# Editing a minibinder against a bacterial DUF4180 domain-containing protein

Target, a bacterial DUF4180 domain-containing protein: MKTDIMRKNETEVAVIYSDEPLITDIQSALDLAMTVKHETGCTNIALNKDAVTDGFFILSTCLAGEILQKFVNYGIRFAIYGDFSKYTDGWLF

Starting design, an 89-residue minibinder: QQLQQADVALLIINSSGDNYKFFVWIGGKPVLLLSVKPEEISEDVVEKVKERAEEIFKEKGLEKNIEIFKSLISILFESIFKELKKKQQ

Predicted complex (target, then binder):
Amino acid sequence: MKTDIMRKNETEVAVIYSDEPLITDIQSALDLAMTVKHETGCTNIALNKDAVTDGFFILSTCLAGEILQKFVNYGIRFAIYGDFSKYTDGWLF
Amino acid sequence: QQLQQADVALLIINSSGDNYKFFVWIGGKPVLLLSVKPEEISEDVVEKVKERAEEIFKEKGLEKNIEIFKSLISILFESIFKELKKKQQ
Repeated sequence: MKTDIMRKNETEVAVIYSDEPLITDIQSALDLAMTVKHETGCTNIALNKDAVTDGFFILSTCLAGEILQKFVNYGIRFAIYGDFSKYTDGWLF
Repeated sequence: QQLQQADVALLIINSSGDNYKFFVWIGGKPVLLLSVKPEEISEDVVEKVKERAEEIFKEKGLEKNIEIFKSLISILFESIFKELKKKQQ
């Protein structure tokens, strides 16, 4: 796991890259966010797509909604970057 | 019922294909902010993405998210597109 802390306009973001899944369920998402906050002070997280389970992007799992609701409650902002070409119909699941 | 599940905590930056696309996840689906060619990546693009996000957030009643996401967009653009600009060369 590689982490780069970037700052602009009093906002800090932990930009993370991982070859392995880091977010696979609600608990792992919260564990990641709390670990990053504890170690770096950042509550804004950017993560490569391959570190997030495919189930997050499948609406029928409800995983994205549940995780994002938790993040809203804890003041966590989240970004995902990468190659989303396998979701060919415009990211709608 | 409302679109409260649609409150925004997620920004998506898609770097696949010929264009780079910026989305925010609202109401269970991505909403496109901007699509740009790799050679057009610039500071002007950052401002356009922020303006589009502000417009969409106001339209959806998500005004509380505007300022934090504008800063997030600036930071992520700097970090991620530094890597992408290297690939253009």

The binder's first strand pairs with a target strand, with binder L11, I13 and S15 making backbone hydrogen bonds along target F78, I80 and G82. Beside them, binder L10 rests among target F56, L68, F78, A79 and I80. The binder's second helix lies across the target sheet, from M6 and K8 to R77 and Y81.

All structures and binding changes here are computational predictions, not observations. Each mutant is built on and compared with the reference, the best design so far. Edited positions always belong to the binder.

## V8R and L76M

Loop residue V8 only grazes target R77, while helix residue L76 rests on target A46 and A79. The mutant comes out far ahead in the prediction and becomes the reference. R8 lies against target L68 and Q69, and M76 keeps target A46 while trading A79 for Y81. Longer, flexible side chains probably reach surface that the branched ones miss, though either edit could supply the gain.

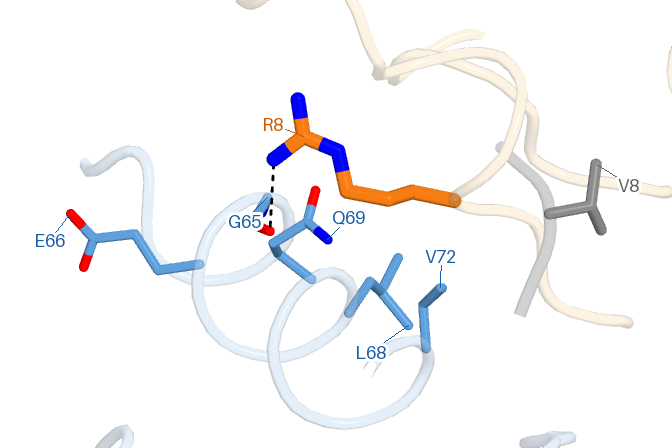
V8R near target L68 and Q69, with the old side chain gray, the new one orange and target residues blue. Here and below, any dashes link polar atoms that lie close in one sampled model; some don't hold up in repeat predictions, and the text doesn't count them.

## S16D and S74Q

S16, in the loop after the first strand, touches target D83 and S85; helix residue S74 touches target K8. The pair is predicted to be damaging. Q74 keeps its contact, but D16 loses target S85 and hardly reaches D83. Placing one carboxylate near another may be the cost.

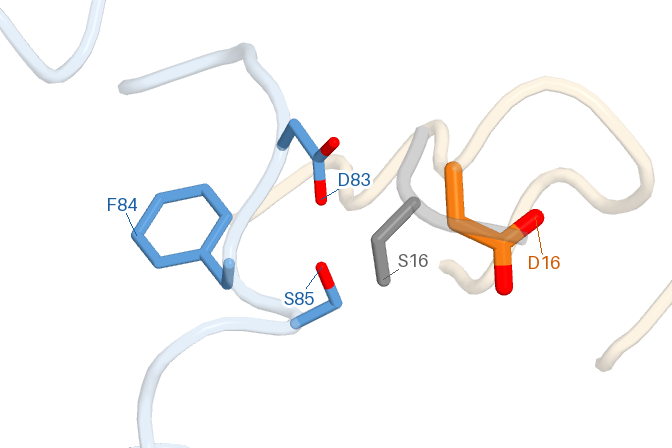
S16D beside target D83, F84 and S85.

## E78Y and K82Y

Helix residues E78 and K82 form salt bridges with target K8 and D4, respectively. The modelled interface deteriorates sharply. Y78 still leans on target K8, Y82 finds no lasting partner, and binder S74 and S79 lose their contacts. Neutral rings apparently cannot replace the charge pairing along this edge.

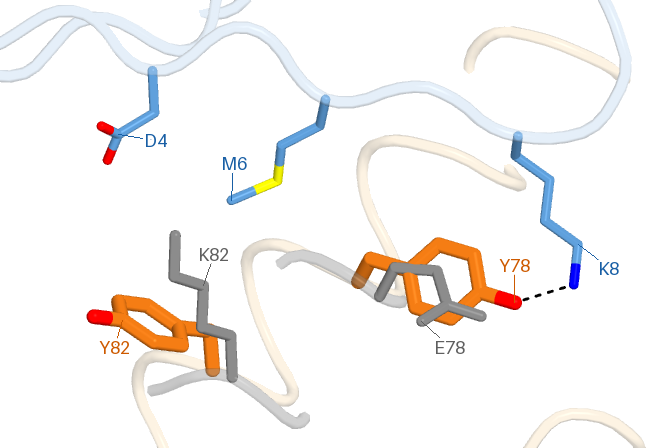
E78Y and K82Y with target D4, M6 and K8.

## R8L and S79I

R8 lies against target L68 and Q69, and helix residue S79 touches target M6. This mutant is inferior by the score. I79 extends to target V15 and Y81, but L8 makes only glancing contacts. Binder L10 swaps side-chain packing for backbone bonds to target F78 and I80, suggesting that the strand slips out of register.

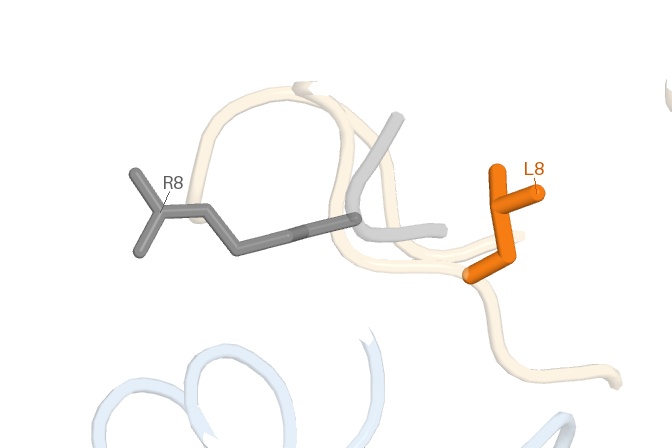
R8L, with the old binder overlaid on the new pose and no target residue near enough to show.

## L10V and I75W

Strand residue L10 nestles against target L68, F78 and I80, while helix residue I75 covers target M6, R7, K8, T11 and V13. The edits are predicted to be very harmful. The binder can no longer be placed with confidence, so its contacts cannot be read. Valine may underfill one site, or tryptophan may crowd the other.

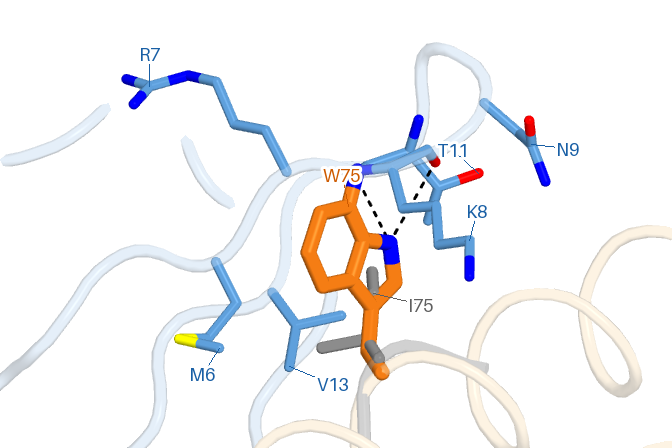
I75W with target M6, R7, K8, T11 and V13.

## R8Q and E78P

R8 contacts target L68 and Q69, and E78 pairs with target K8. The mutant falls far behind in the prediction. Q8 keeps both neighbours and hydrogen-bonds to target Q69, but P78 has no stable contact, and binder K82 loses its bridge to target D4. Proline is the likelier cause, since it removes a charge and tends to disrupt a helix.

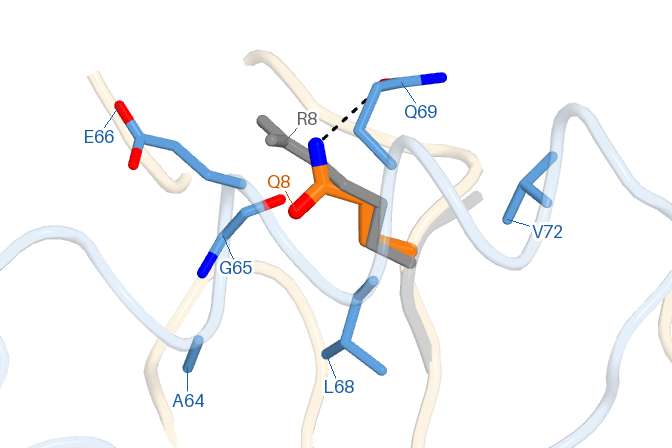
R8Q near target G65, L68 and Q69.

## R8I and I13W

R8 sits against target L68 and Q69; strand residue I13 bonds to the backbone of target I80 and G82 and touches Y81. The result is greatly inferior by the score. I8 only brushes target F78, and W13 meets target F84 without the backbone bonds. Binder L11 also loses its bond to target F78, so the bulky ring may be prying the paired strands apart.

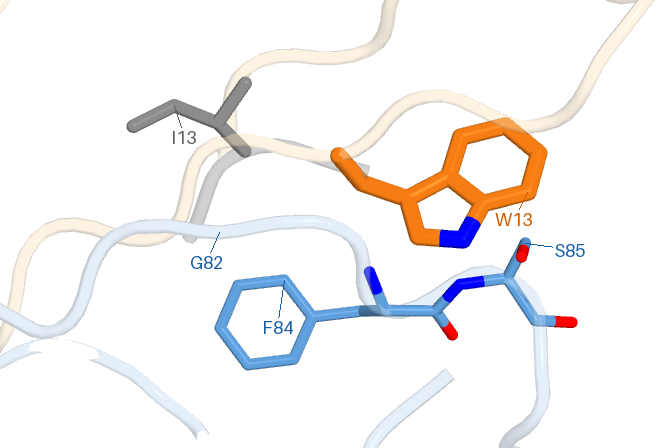
I13W near target G82, F84 and S85, with the old binder overlaid on the new pose.

## N14D and S79Y

Strand residue N14 rests on target F84 and hydrogen-bonds to its backbone, while S79 touches target M6. The modelled interface improves, and this mutant becomes the reference. D14 preserves both interactions despite the nearby negative charge of target D83. Y79 spreads over target D4, M6 and V15. That extra coverage is a plausible source of the gain, but neither edit is tested alone.

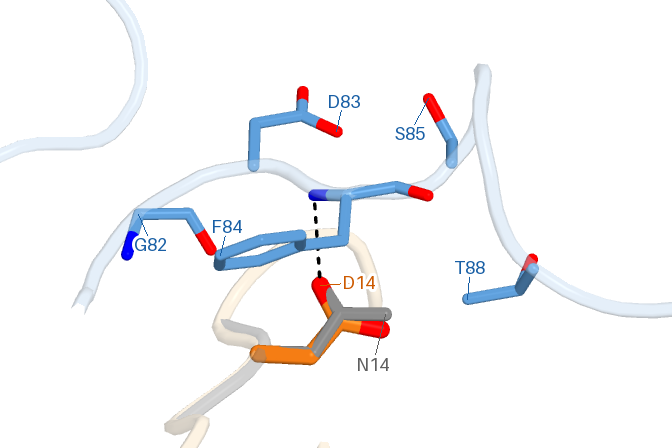
N14D with target G82, D83, F84 and S85.

## D14L and S16T

D14 bonds to the backbone of target F84, and S16 touches target D83 and S85. Together the edits are predicted to be severely damaging. L14 meets target F84 and F93 but cannot make the side-chain hydrogen bond, and T16 only skims the serine's partners. This end of the strand seems to need a precise polar fit more than added hydrophobic surface.

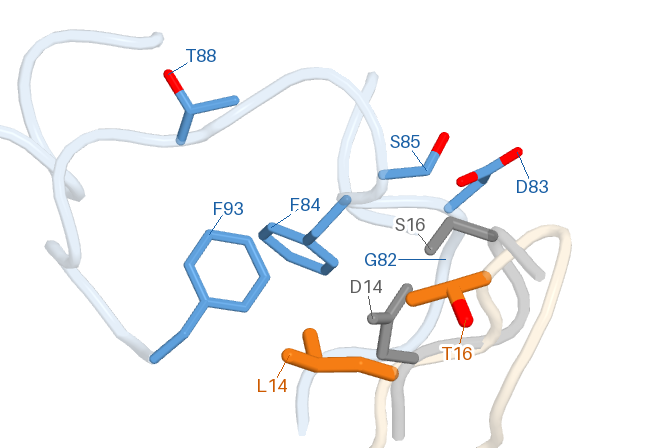
D14L and S16T with target D83, F84, S85 and F93.

## M76Y and E78Y

M76 lies on target A46 and Y81, and E78 touches target M6 in this reference. The prediction puts the mutant far behind. Y76 keeps the same partners and Y78 scarcely reaches target M6, while binder L72 and S74 lose contacts. The rings may lift the helix away from the sheet.

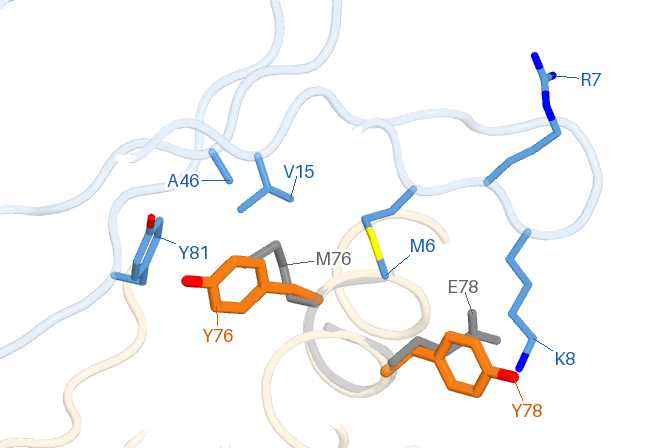
M76Y and E78Y with target M6, K8, A46 and Y81.

## N65H and Y79L

Loop residue N65 grazes target R77, and Y79 covers target D4, M6 and V15. The pair is predicted to be harmful. H65 gains a hydrogen bond to target R77, but L79 contacts only target V15 and Y81. Leucine probably covers this patch less well than tyrosine.

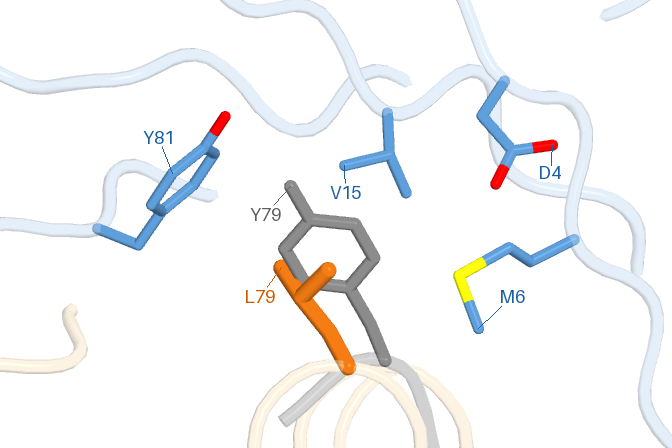
Y79L with target D4, M6, V15 and Y81.

## I68V and S71D

In the helix, I68 touches target R77 and S71 hydrogen-bonds to target T11. These edits are predicted to be tolerated, with essentially no change, and the reference stays. V68 keeps its contact, while D71 bonds to target N9 and T11 and touches K8. The added contacts bring no evident gain, perhaps because polar groups here give up bonds to water in exchange.

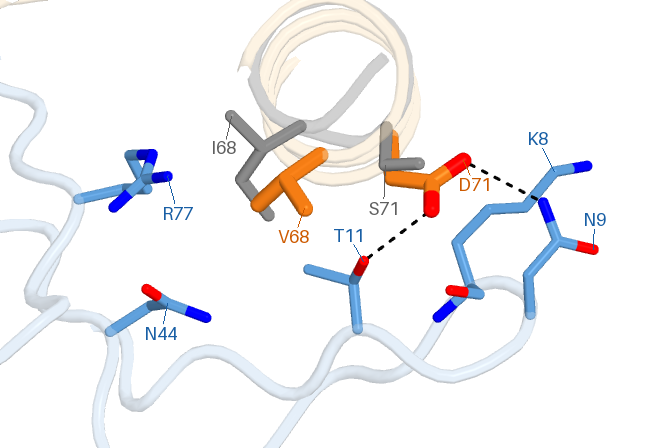
S71D and I68V with target K8, N9, T11 and R77.

## L11K and S16M

Strand residue L11 bonds to the backbone of target F78 and I80 and touches A79; S16 sits by target D83 and S85. The mutant is far inferior by the score. No reliable binding arrangement emerges. Burying a lysine at the strand junction could be responsible, as could the extra bulk at position 16.

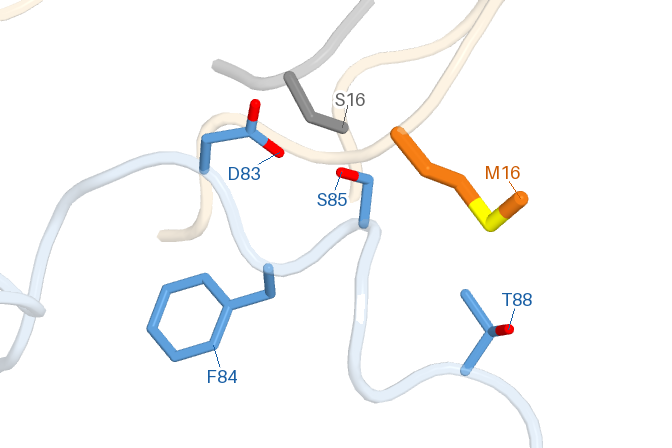
S16M beside target D83, F84 and S85.

## D14P and I68F

D14 bonds to the backbone of target F84, while I68 touches target R77. The modelled interface deteriorates greatly, and the binder shifts position. F68 adds target T11 and N44, but P14 touches only target G82. Proline lacks aspartate's hydrogen-bonding group and suits strands poorly, which may explain the shift.

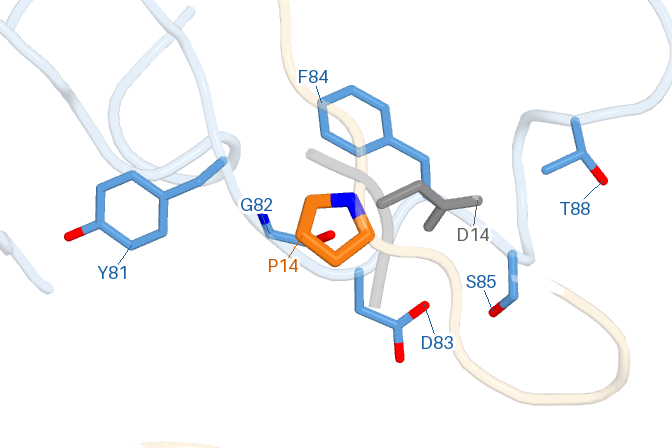
D14P with target Y81, G82, D83 and F84.

## R8T and I12S

R8 touches target L68 and Q69 and here also bonds to the backbone of target G65. Strand residue I12 rests on target F84. The mutant comes out behind in the prediction. T8 just brushes target V72 and R77, and S12 is only loosely near target I80 and F84. Both replacements are probably too short to maintain the packing.

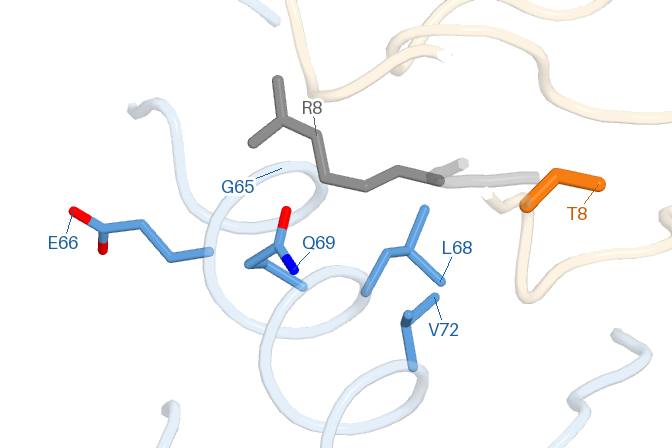
R8T near target G65, L68, Q69 and V72.

## F69W and L72F

In the helix, F69 grazes target R77 and L72 lies on target V13 and A79. The pair is predicted to be advantageous and becomes the reference. W69 settles against target R77, while F72 keeps the leucine's partners and adds target N44, R77 and F78. The larger rings plausibly fill spare room and lie well against the arginine, though their separate contributions are unknown.

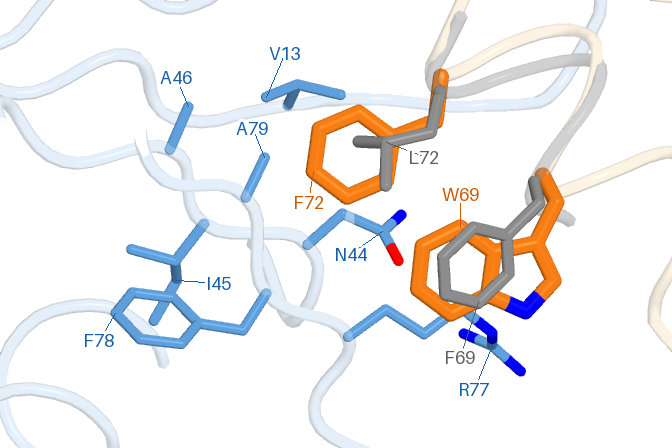
L72F and F69W with target V13, N44, R77, F78 and A79.

## D14F and W69E

D14 holds its bond to the backbone of target F84, and W69 rests on target R77. By the score, this mutant is markedly inferior. F14 meets target Y81, F84 and F93 without that bond, and E69 forms a salt bridge with target R77. The new contacts apparently do not repay the loss of the hydrogen bond, the indole's packing, or both.

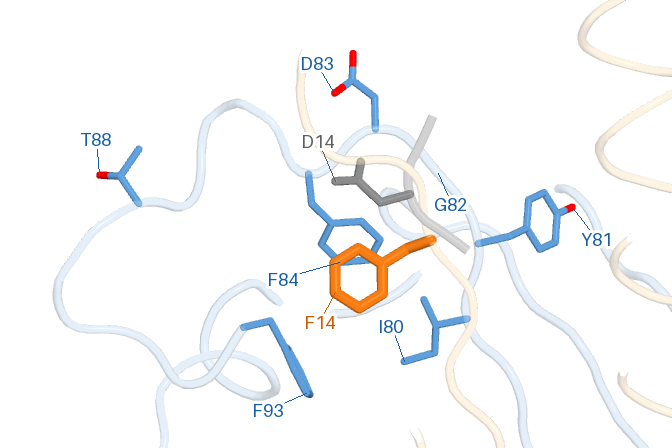
D14F with target Y81, F84 and F93.

## L10I and D14I

L10 sits among target F56, L68, F78, A79 and I80, and D14 bonds to the backbone of target F84. The modelled interface deteriorates. I10 has only slight contact with target L68 and F78. Binder L11 gives up its backbone bonds and moves against target F56 and L68, while I14 bonds to target I80 and G82, the usual partners of binder I13. The strand appears to slide by one residue into a less favorable register.

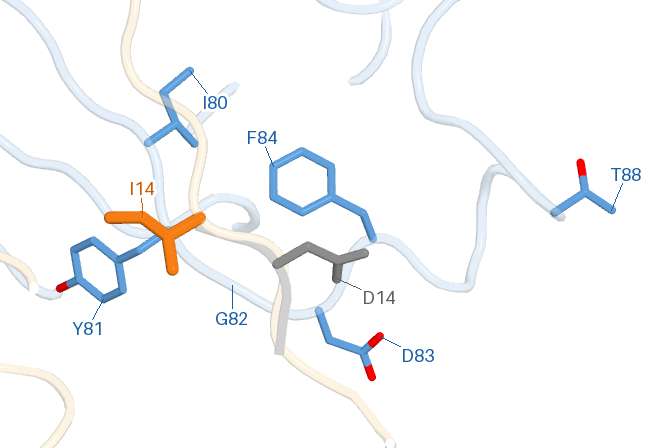
D14I with target I80, Y81, G82 and F84.

## The final design

The best design carries V8R, N14D, F69W, L72F, L76M and S79Y. It comes out far ahead of the start in the prediction, and its interface is modelled with confidence.

Final sequence: QQLQQADRALLIIDSSGDNYKFFVWIGGKPVLLLSVKPEEISEDVVEKVKERAEEIFKEKGLEKNIEIWKSFISIMFEYIFKELKKKQQ

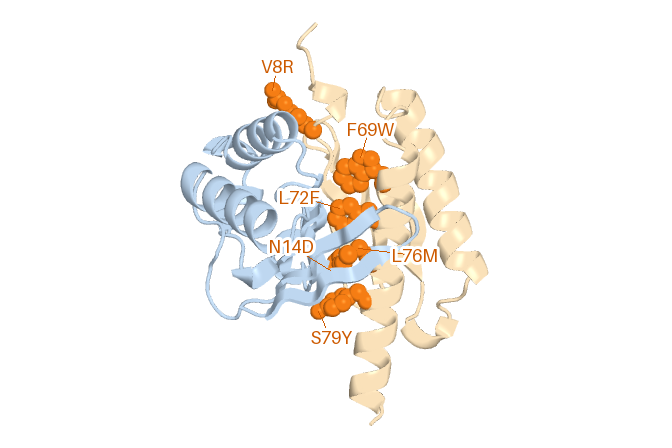
The whole final complex, with the target pale blue, the binder pale orange and side chains that differ from the start as orange spheres.

## What this target wants from a binder

Because the edits come in pairs, preferences at single positions are inferences. The predictions favor a binder strand held in register along target F78, I80 and G82, with L10 in the hydrophobic patch by target F56 and L68 and aliphatic side chains at 11 to 13. Binder position 14 seems to need aspartate or asparagine to bond to the backbone of target F84, since every nonpolar replacement is part of a mutant that falls behind. The flanking loops favor a long polar side chain such as arginine at 8 and a small serine at 16.

On the binder helix, the predictions favor aromatic rings at 69 and 72 near target R77, and at 79 over target M6 and V15, with I75 and M76 between them. Binder E78 and K82 supply charges complementary to target K8 and D4, while positions 68 and 71 allow some variation.

The predictions argue against proline in the contacting strand or helix, lysine at binder position 11, large rings at 13, 75 or 76, and trading the helix's salt bridges for bulk. Added contacts seem to help only when the strand pairing and its polar anchor stay intact.